The target is an EthD domain-containing protein from Actinomycetes.

Target sequence: MYDIVVIYRRPADPGAFDRYYRETHVPLVLAIPELVEFIWNKVDSTDPDAPYVIARLTYPDAETAGRASNSPEGLTCSADVANFGQAGSVAYGSERQPVAGR

Starting minibinder sequence: SRLERRKRKALRYLRKAARILRLAAEATGDREILKRRYEELMAAIPRFNNAANAAENPRDVRRAERLFRDVDRAFERAIELFTPEDRREIERQ

Here is the predicted structure of the unmutated complex.
């Protein structure tokens, strides 16, 4: 499995961020081909310098993640960040390292 | 408000944008022009949306309205070279 992790900085208006993300961005992400799983986590911190949201997009492997990210739906999702992620965001591709016993 | 209606319309364009790019990639001609027009649309939307969200006075509202006209125009340009059938696919609910 291969994960793309997107980390968003705390926005000026968290309520507006959440509404846009849930109502507009999530449906765009769910349209990405070959996506295995998508979740977004609200970071449990009141520190203004802490990340605000961490999202995870799961694909079968790095090649699939690259193809999906460069699909029309993937490119549209990346472009949509300009509408709600103005405080800043970073994205990392990462290969899962299995852990025995879980 | 009028800006809220504009924001909702811009979001409807955004939801259609992936269809535009997919059809452009499948086109037998004009692919580079169609891709460029998609990019113009995707650049116009956040300019409007950000201006509308930041508007605090009548001057800000007028600027946001001008930027919305750019969004409207960019969408029309993005779809005008497609067939009627493809335009119907882009526009479906």

All structures and effects on binding described here were computed, and none has been tested experimentally.

## Variant 1: R22E+I45V

In the starting binder, the first baseline, R22 lay against target P72 and formed a salt bridge with target E73, while I45 grazed target N83. The variant was predicted to weaken binding greatly.

E22 still touched P72 but lost the bridge, V45 made no lasting contact, and packing shifted along binder helix 1. Placing an acid beside E73 probably turned attraction into repulsion, though I45V may have contributed.

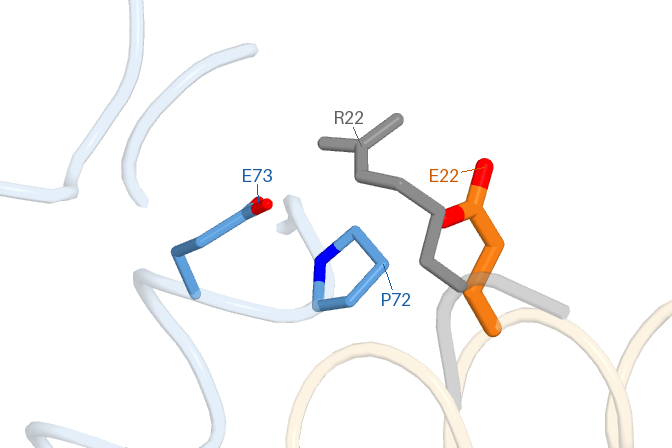
R22E beside target P72 and E73, with the old side chain gray, the new one orange and target residues blue. Here and below, any dashes link polar atoms that lie close in one sampled model; only those that persist from model to model count as bonds in the text.

## Variant 2: L34A+Y38H+E76R

Binder Y38, on helix 2, hydrogen-bonded to target T76; binder L34 and E76 had no steady target contact. This variant scored above the start, and all three edits entered the baseline.

H38 kept the hydrogen bond and also packed against target L75 and T76. Binder R31 gained a hydrogen bond to the target's N70 backbone, and binder A18's backbone gained one to T76, while helix 1 traded some packing contacts. The smaller ring may have let the helices settle differently, but its effect was not isolated.

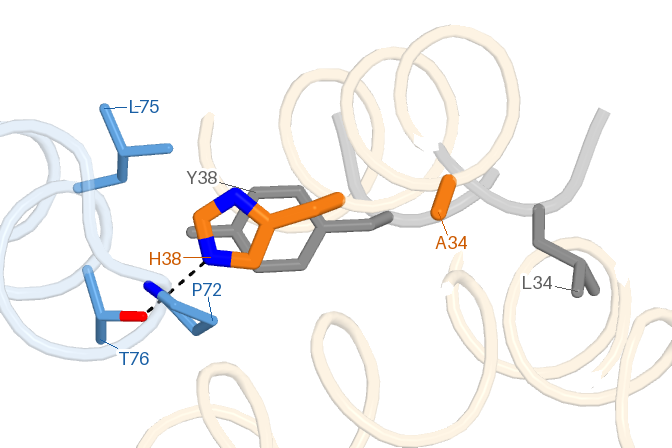
Y38H and L34A with target P72, L75 and T76.

## Variant 3: A18H+K35N

Binder A18 nestled against target P72 and E73, with its backbone bonded to T76; K35 brushed target L75. By the model, the variant was far less likely to bind.

No reliable pose emerged. Histidine may have disturbed the close approach that alanine allowed, although K35N could share the blame.

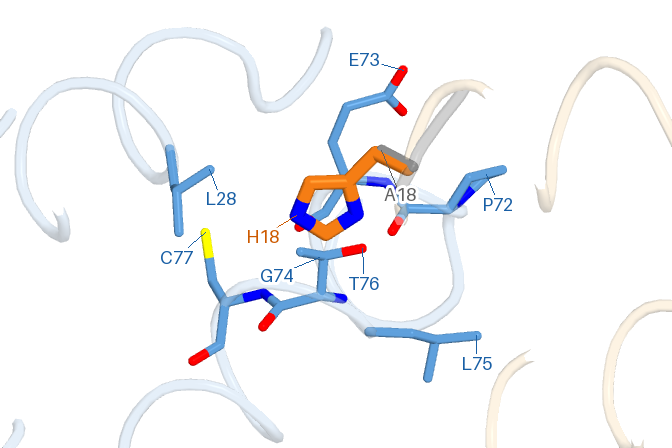
A18H overlaid on the baseline pose, near target P72, E73 and T76.

## Variant 4: L14H+R31T+H38Q

Binder L14 packed against target L28 and D80, R31 bonded to the target's N70 backbone, and H38 engaged target L75 and T76. Together the edits were predicted to be severely damaging.

The model could not place the binder with confidence. Plausible costs were a more polar group against L28, a shorter reach toward N70 and the missing ring at 38.

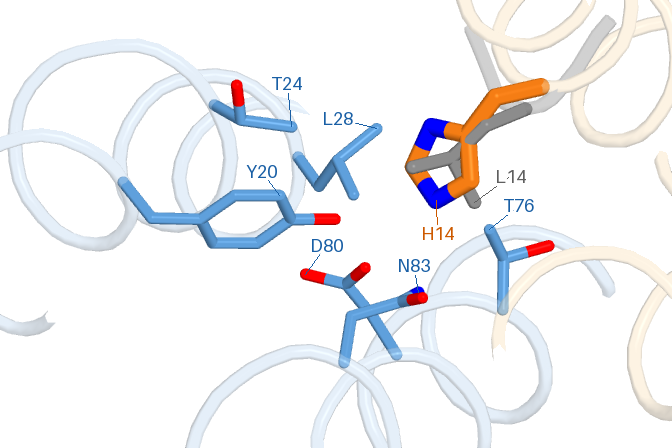
L14H set onto the baseline pose, near target L28 and D80.

## Variant 5: L11I+R22I+P46T

Binder L11 lightly touched target Y20 and T24, R22 paired with target E73, and P46 rested on target A82 and N83. The variant scored far below the baseline.

Its position on the target was uncertain. Isoleucine cannot form the E73 salt bridge, a possible cost shared with variant 1, and threonine lacks the ring that packed at 46.

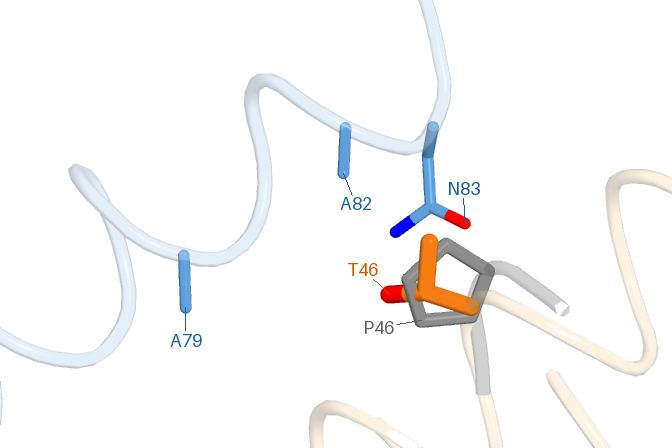
P46T overlaid on the baseline pose, with target A79, A82 and N83.

## Variant 6: A18F+R31L

Binder A18 sat against target P72 and E73, and R31 donated a hydrogen bond to target N70. A large loss of binding strength was predicted.

No dependable complex formed in the model. Leucine's side chain cannot donate that bond, and phenylalanine may have fitted poorly where a methyl group had sufficed.

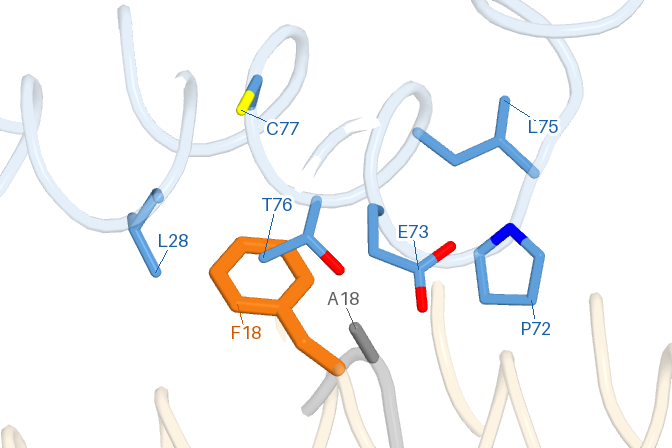
A18F placed on the baseline pose, near target P72, E73 and T76.

## Variant 7: A17R+H38N+E65R

Binder A17 skimmed target T76, H38 both packed on and bonded to it, and E65 made no regular target contact. The model judged this variant much less likely to bind.

The pose was unresolved. Asparagine can form hydrogen bonds but offers less packing surface than histidine, and a long arginine at 17 may have crowded the same patch.

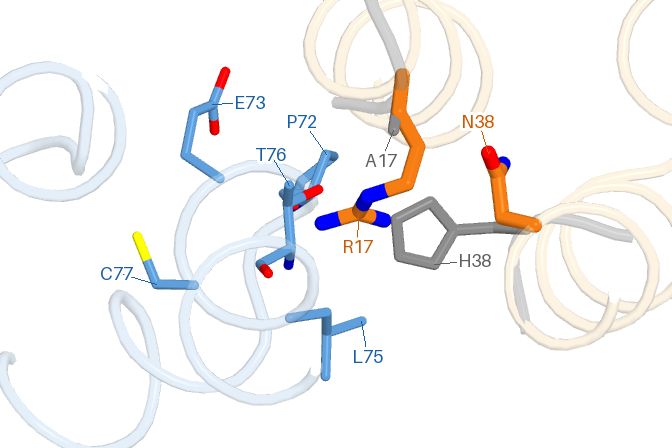
H38N and A17R overlaid on the baseline pose, near target L75 and T76.

## Variant 8: L14K+K35V

Binder L14 contacted target L28 and D80, whereas K35 only just reached target L75. The pair was predicted to be highly damaging.

The binder had no credible placement. Lysine could in principle pair with D80, but a charge beside nonpolar L28 may have cost more. Valine's weaker preference for helices offered another explanation.

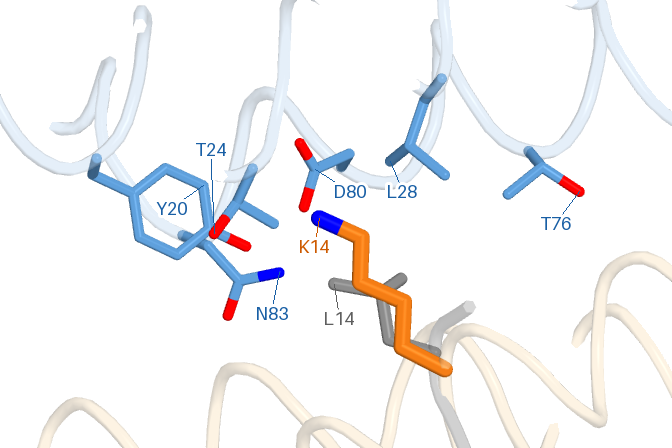
L14K laid onto the baseline pose, near target L28 and D80.

## Variant 9: R31Y+P46D

Binder R31 reached the target's N70 backbone, and P46 lay on target A82 and N83. This combination scored well below the baseline.

No trustworthy pose was found. Aspartate would bring a charge against the methyl group of A82, and tyrosine may not have reproduced arginine's flexible reach.

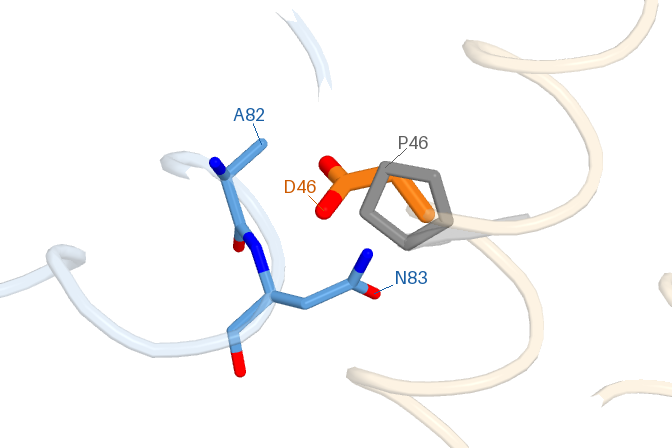
P46D overlaid on the baseline pose, with target A82 and N83.

## Variant 10: L11I+R31I+M42G

Binder L11 grazed target Y20 and T24, R31 bonded to target N70, and M42 covered target T76 and A79. The edits were predicted to weaken binding sharply.

I11 packed more fully on Y20 and T24, but I31 lost contact and G42 hardly reached A79. Binder N49 also lost a hydrogen bond to target N83. These losses, perhaps with glycine loosening helix 2, apparently outweighed the added packing.

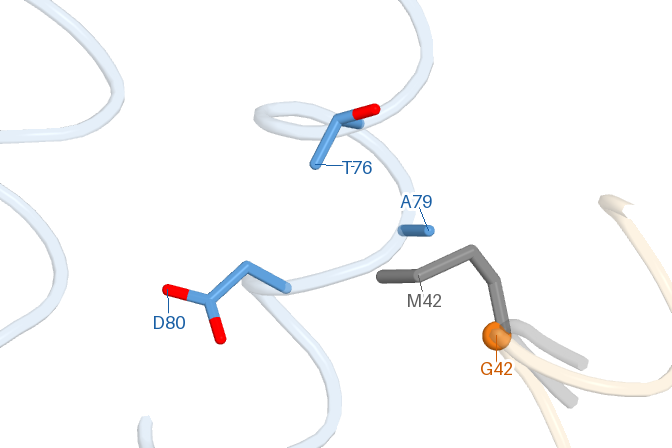
M42G with target T76, A79 and D80.

## Variant 11: A17S+L21V+R22F

Binder A17 brushed target T76, L21 and R22 both leaned on target P72, and R22 bridged to target E73. Binding became far less likely, by the model.

The arrangement could not be modeled confidently. As with the other replacements at 22, the positive partner for E73 was gone, and the shorter valine may have reached P72 poorly.

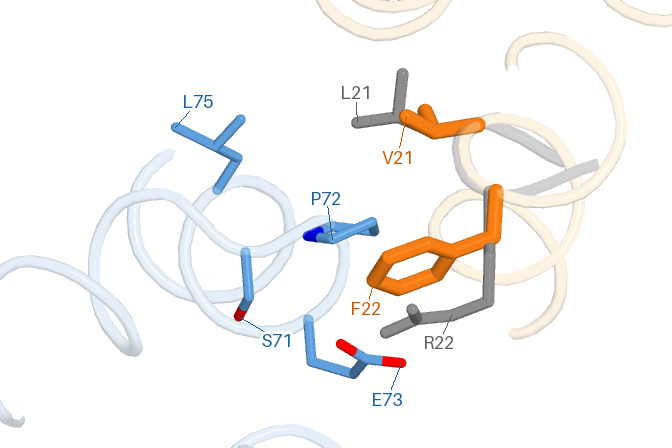
R22F and L21V set onto the baseline pose, near target P72 and E73.

## Variant 12: L14W+N50S

Binder L14 lay against target L28 and D80, and N50 hydrogen-bonded to target Q86. The variant fell far below the baseline's score.

Its pose was too uncertain to assign contacts. Tryptophan may have been too bulky for leucine's site, or serine too short to reach Q86.

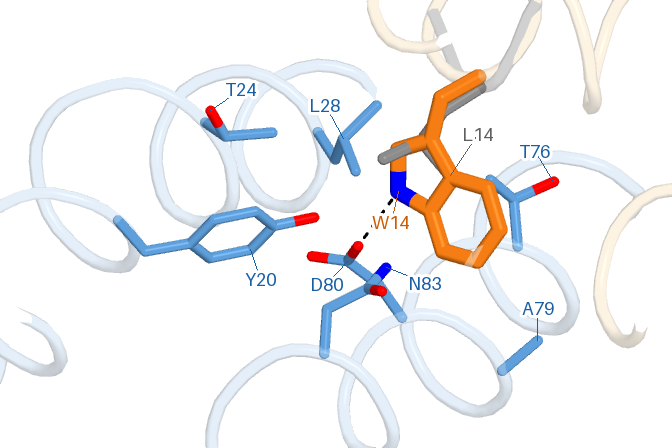
L14W near target T24, L28 and D80.

## Variant 13: A17E+A18L+M42Y

Binder A17, A18 and M42 all contacted target T76, with A18 also on target P72 and E73, and M42 on target A79. The predicted effect was very damaging.

No convincing pose remained. Enlarging three side chains around T76 may have held the helices apart.

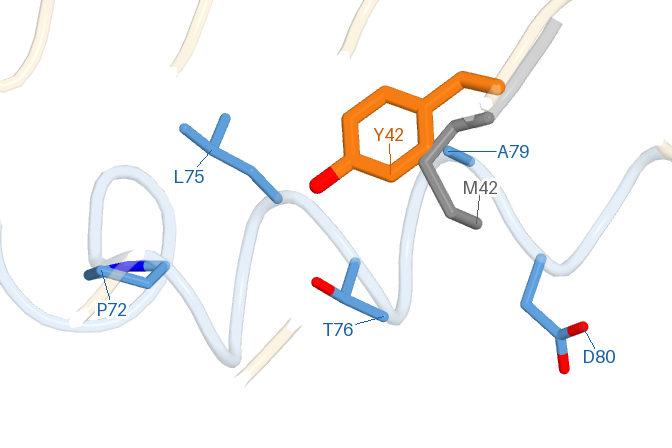
M42Y overlaid on the baseline pose, near target T76, A79 and D80.

## Variant 14: A18Y+R31S

Binder A18 packed on target P72 and E73 and bonded through its backbone to T76, while R31 bonded to target N70. The variant scored below the baseline, though less drastically than the earlier losses.

Y18 kept the packing but not the backbone bond, and S31 made no stable contact. Binder H38 stopped packing on T76, while L21 regained target L75. A large ring could therefore be accommodated at 18, and the two missing hydrogen bonds may explain the decline.

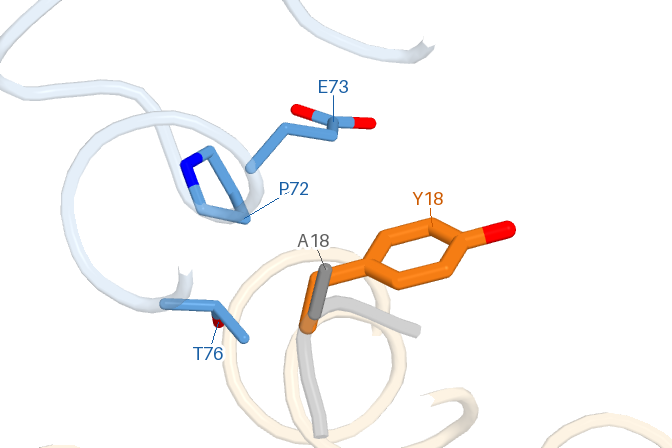
A18Y with target P72, E73 and T76.

## Variant 15: R15H+P46V+N50L

Binder R15 lightly touched target E23, T24 and L28, P46 packed on target A82 and N83, and N50 bonded to target Q86. The model predicted much weaker binding.

It gave no reliable placement. Leucine cannot keep the side-chain bond to Q86, and valine, though nonpolar, may not have matched proline's shape.

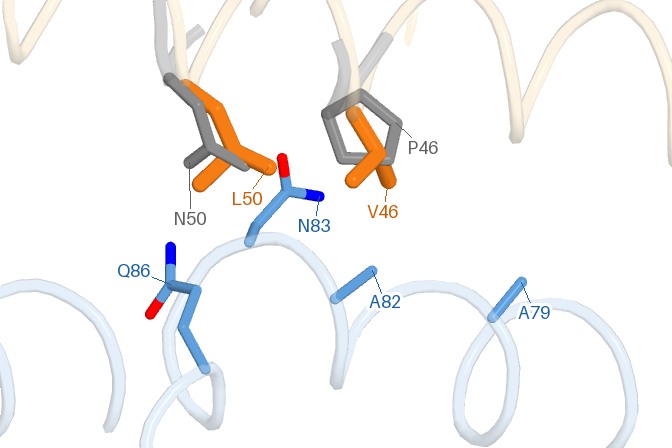
N50L and P46V laid onto the baseline pose, near target A82, N83 and Q86.

## Variant 16: N53D+R69E

Neither binder N53, on helix 2, nor R69, on helix 3, touched the target consistently. The edits were predicted to be advantageous, and both joined the baseline.

D53 and E69 also stayed clear of the target, and the only new contact was firmer packing of binder L11 on target T24. The contacts did not readily explain the gain; altered charge within the binder was one possibility.

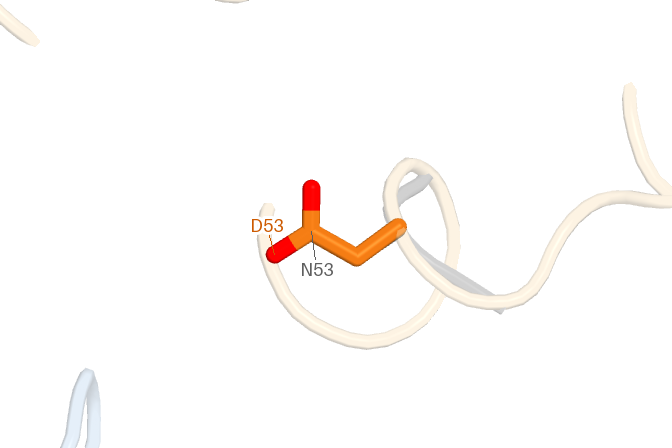
N53D, with no target residue near enough to be drawn.

## What the predictions favor

Variant 16 was the best design, carrying L34A+Y38H+N53D+R69E+E76R. It scored far above the start and had a confidently modeled interface.

Final sequence: SRLERRKRKALRYLRKAARILRLAAEATGDREIAKRRHEELMAAIPRFNNAADAAENPRDVRRAERLFEDVDRAFRRAIELFTPEDRREIERQ

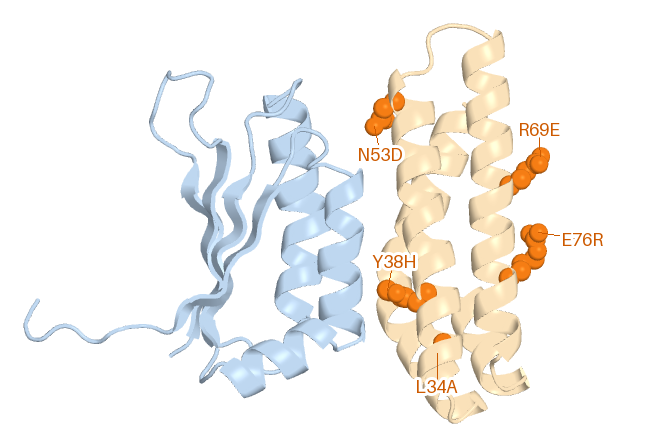
The final complex, with the target pale blue, the binder pale orange and side chains that differ from the start as orange spheres.

The predictions favor two binder helices lying along the target's P72 to N83 stretch. On helix 1, that means leucines at 11, 14 and 21 against target T24, L28 and P72, respectively, a small alanine at 18 with its backbone near T76, and a positive arginine at 22 for E73.

On helix 2, they favor a long hydrogen-bond donor, R31, for the target's N70 backbone, and H38 to both pack on and bond to T76. M42 supplies nonpolar cover over target T76, A79 and D80, and P46 fits against A82 and N83. The amides of N49 and N50 bond to target N83 and Q86.

The models argue against removing these polar partners, enlarging binder 17 or 18, putting polar or bulky groups at 14, and replacing M42 or P46. Because every variant combined edits, these preferences remain inferences about individual positions.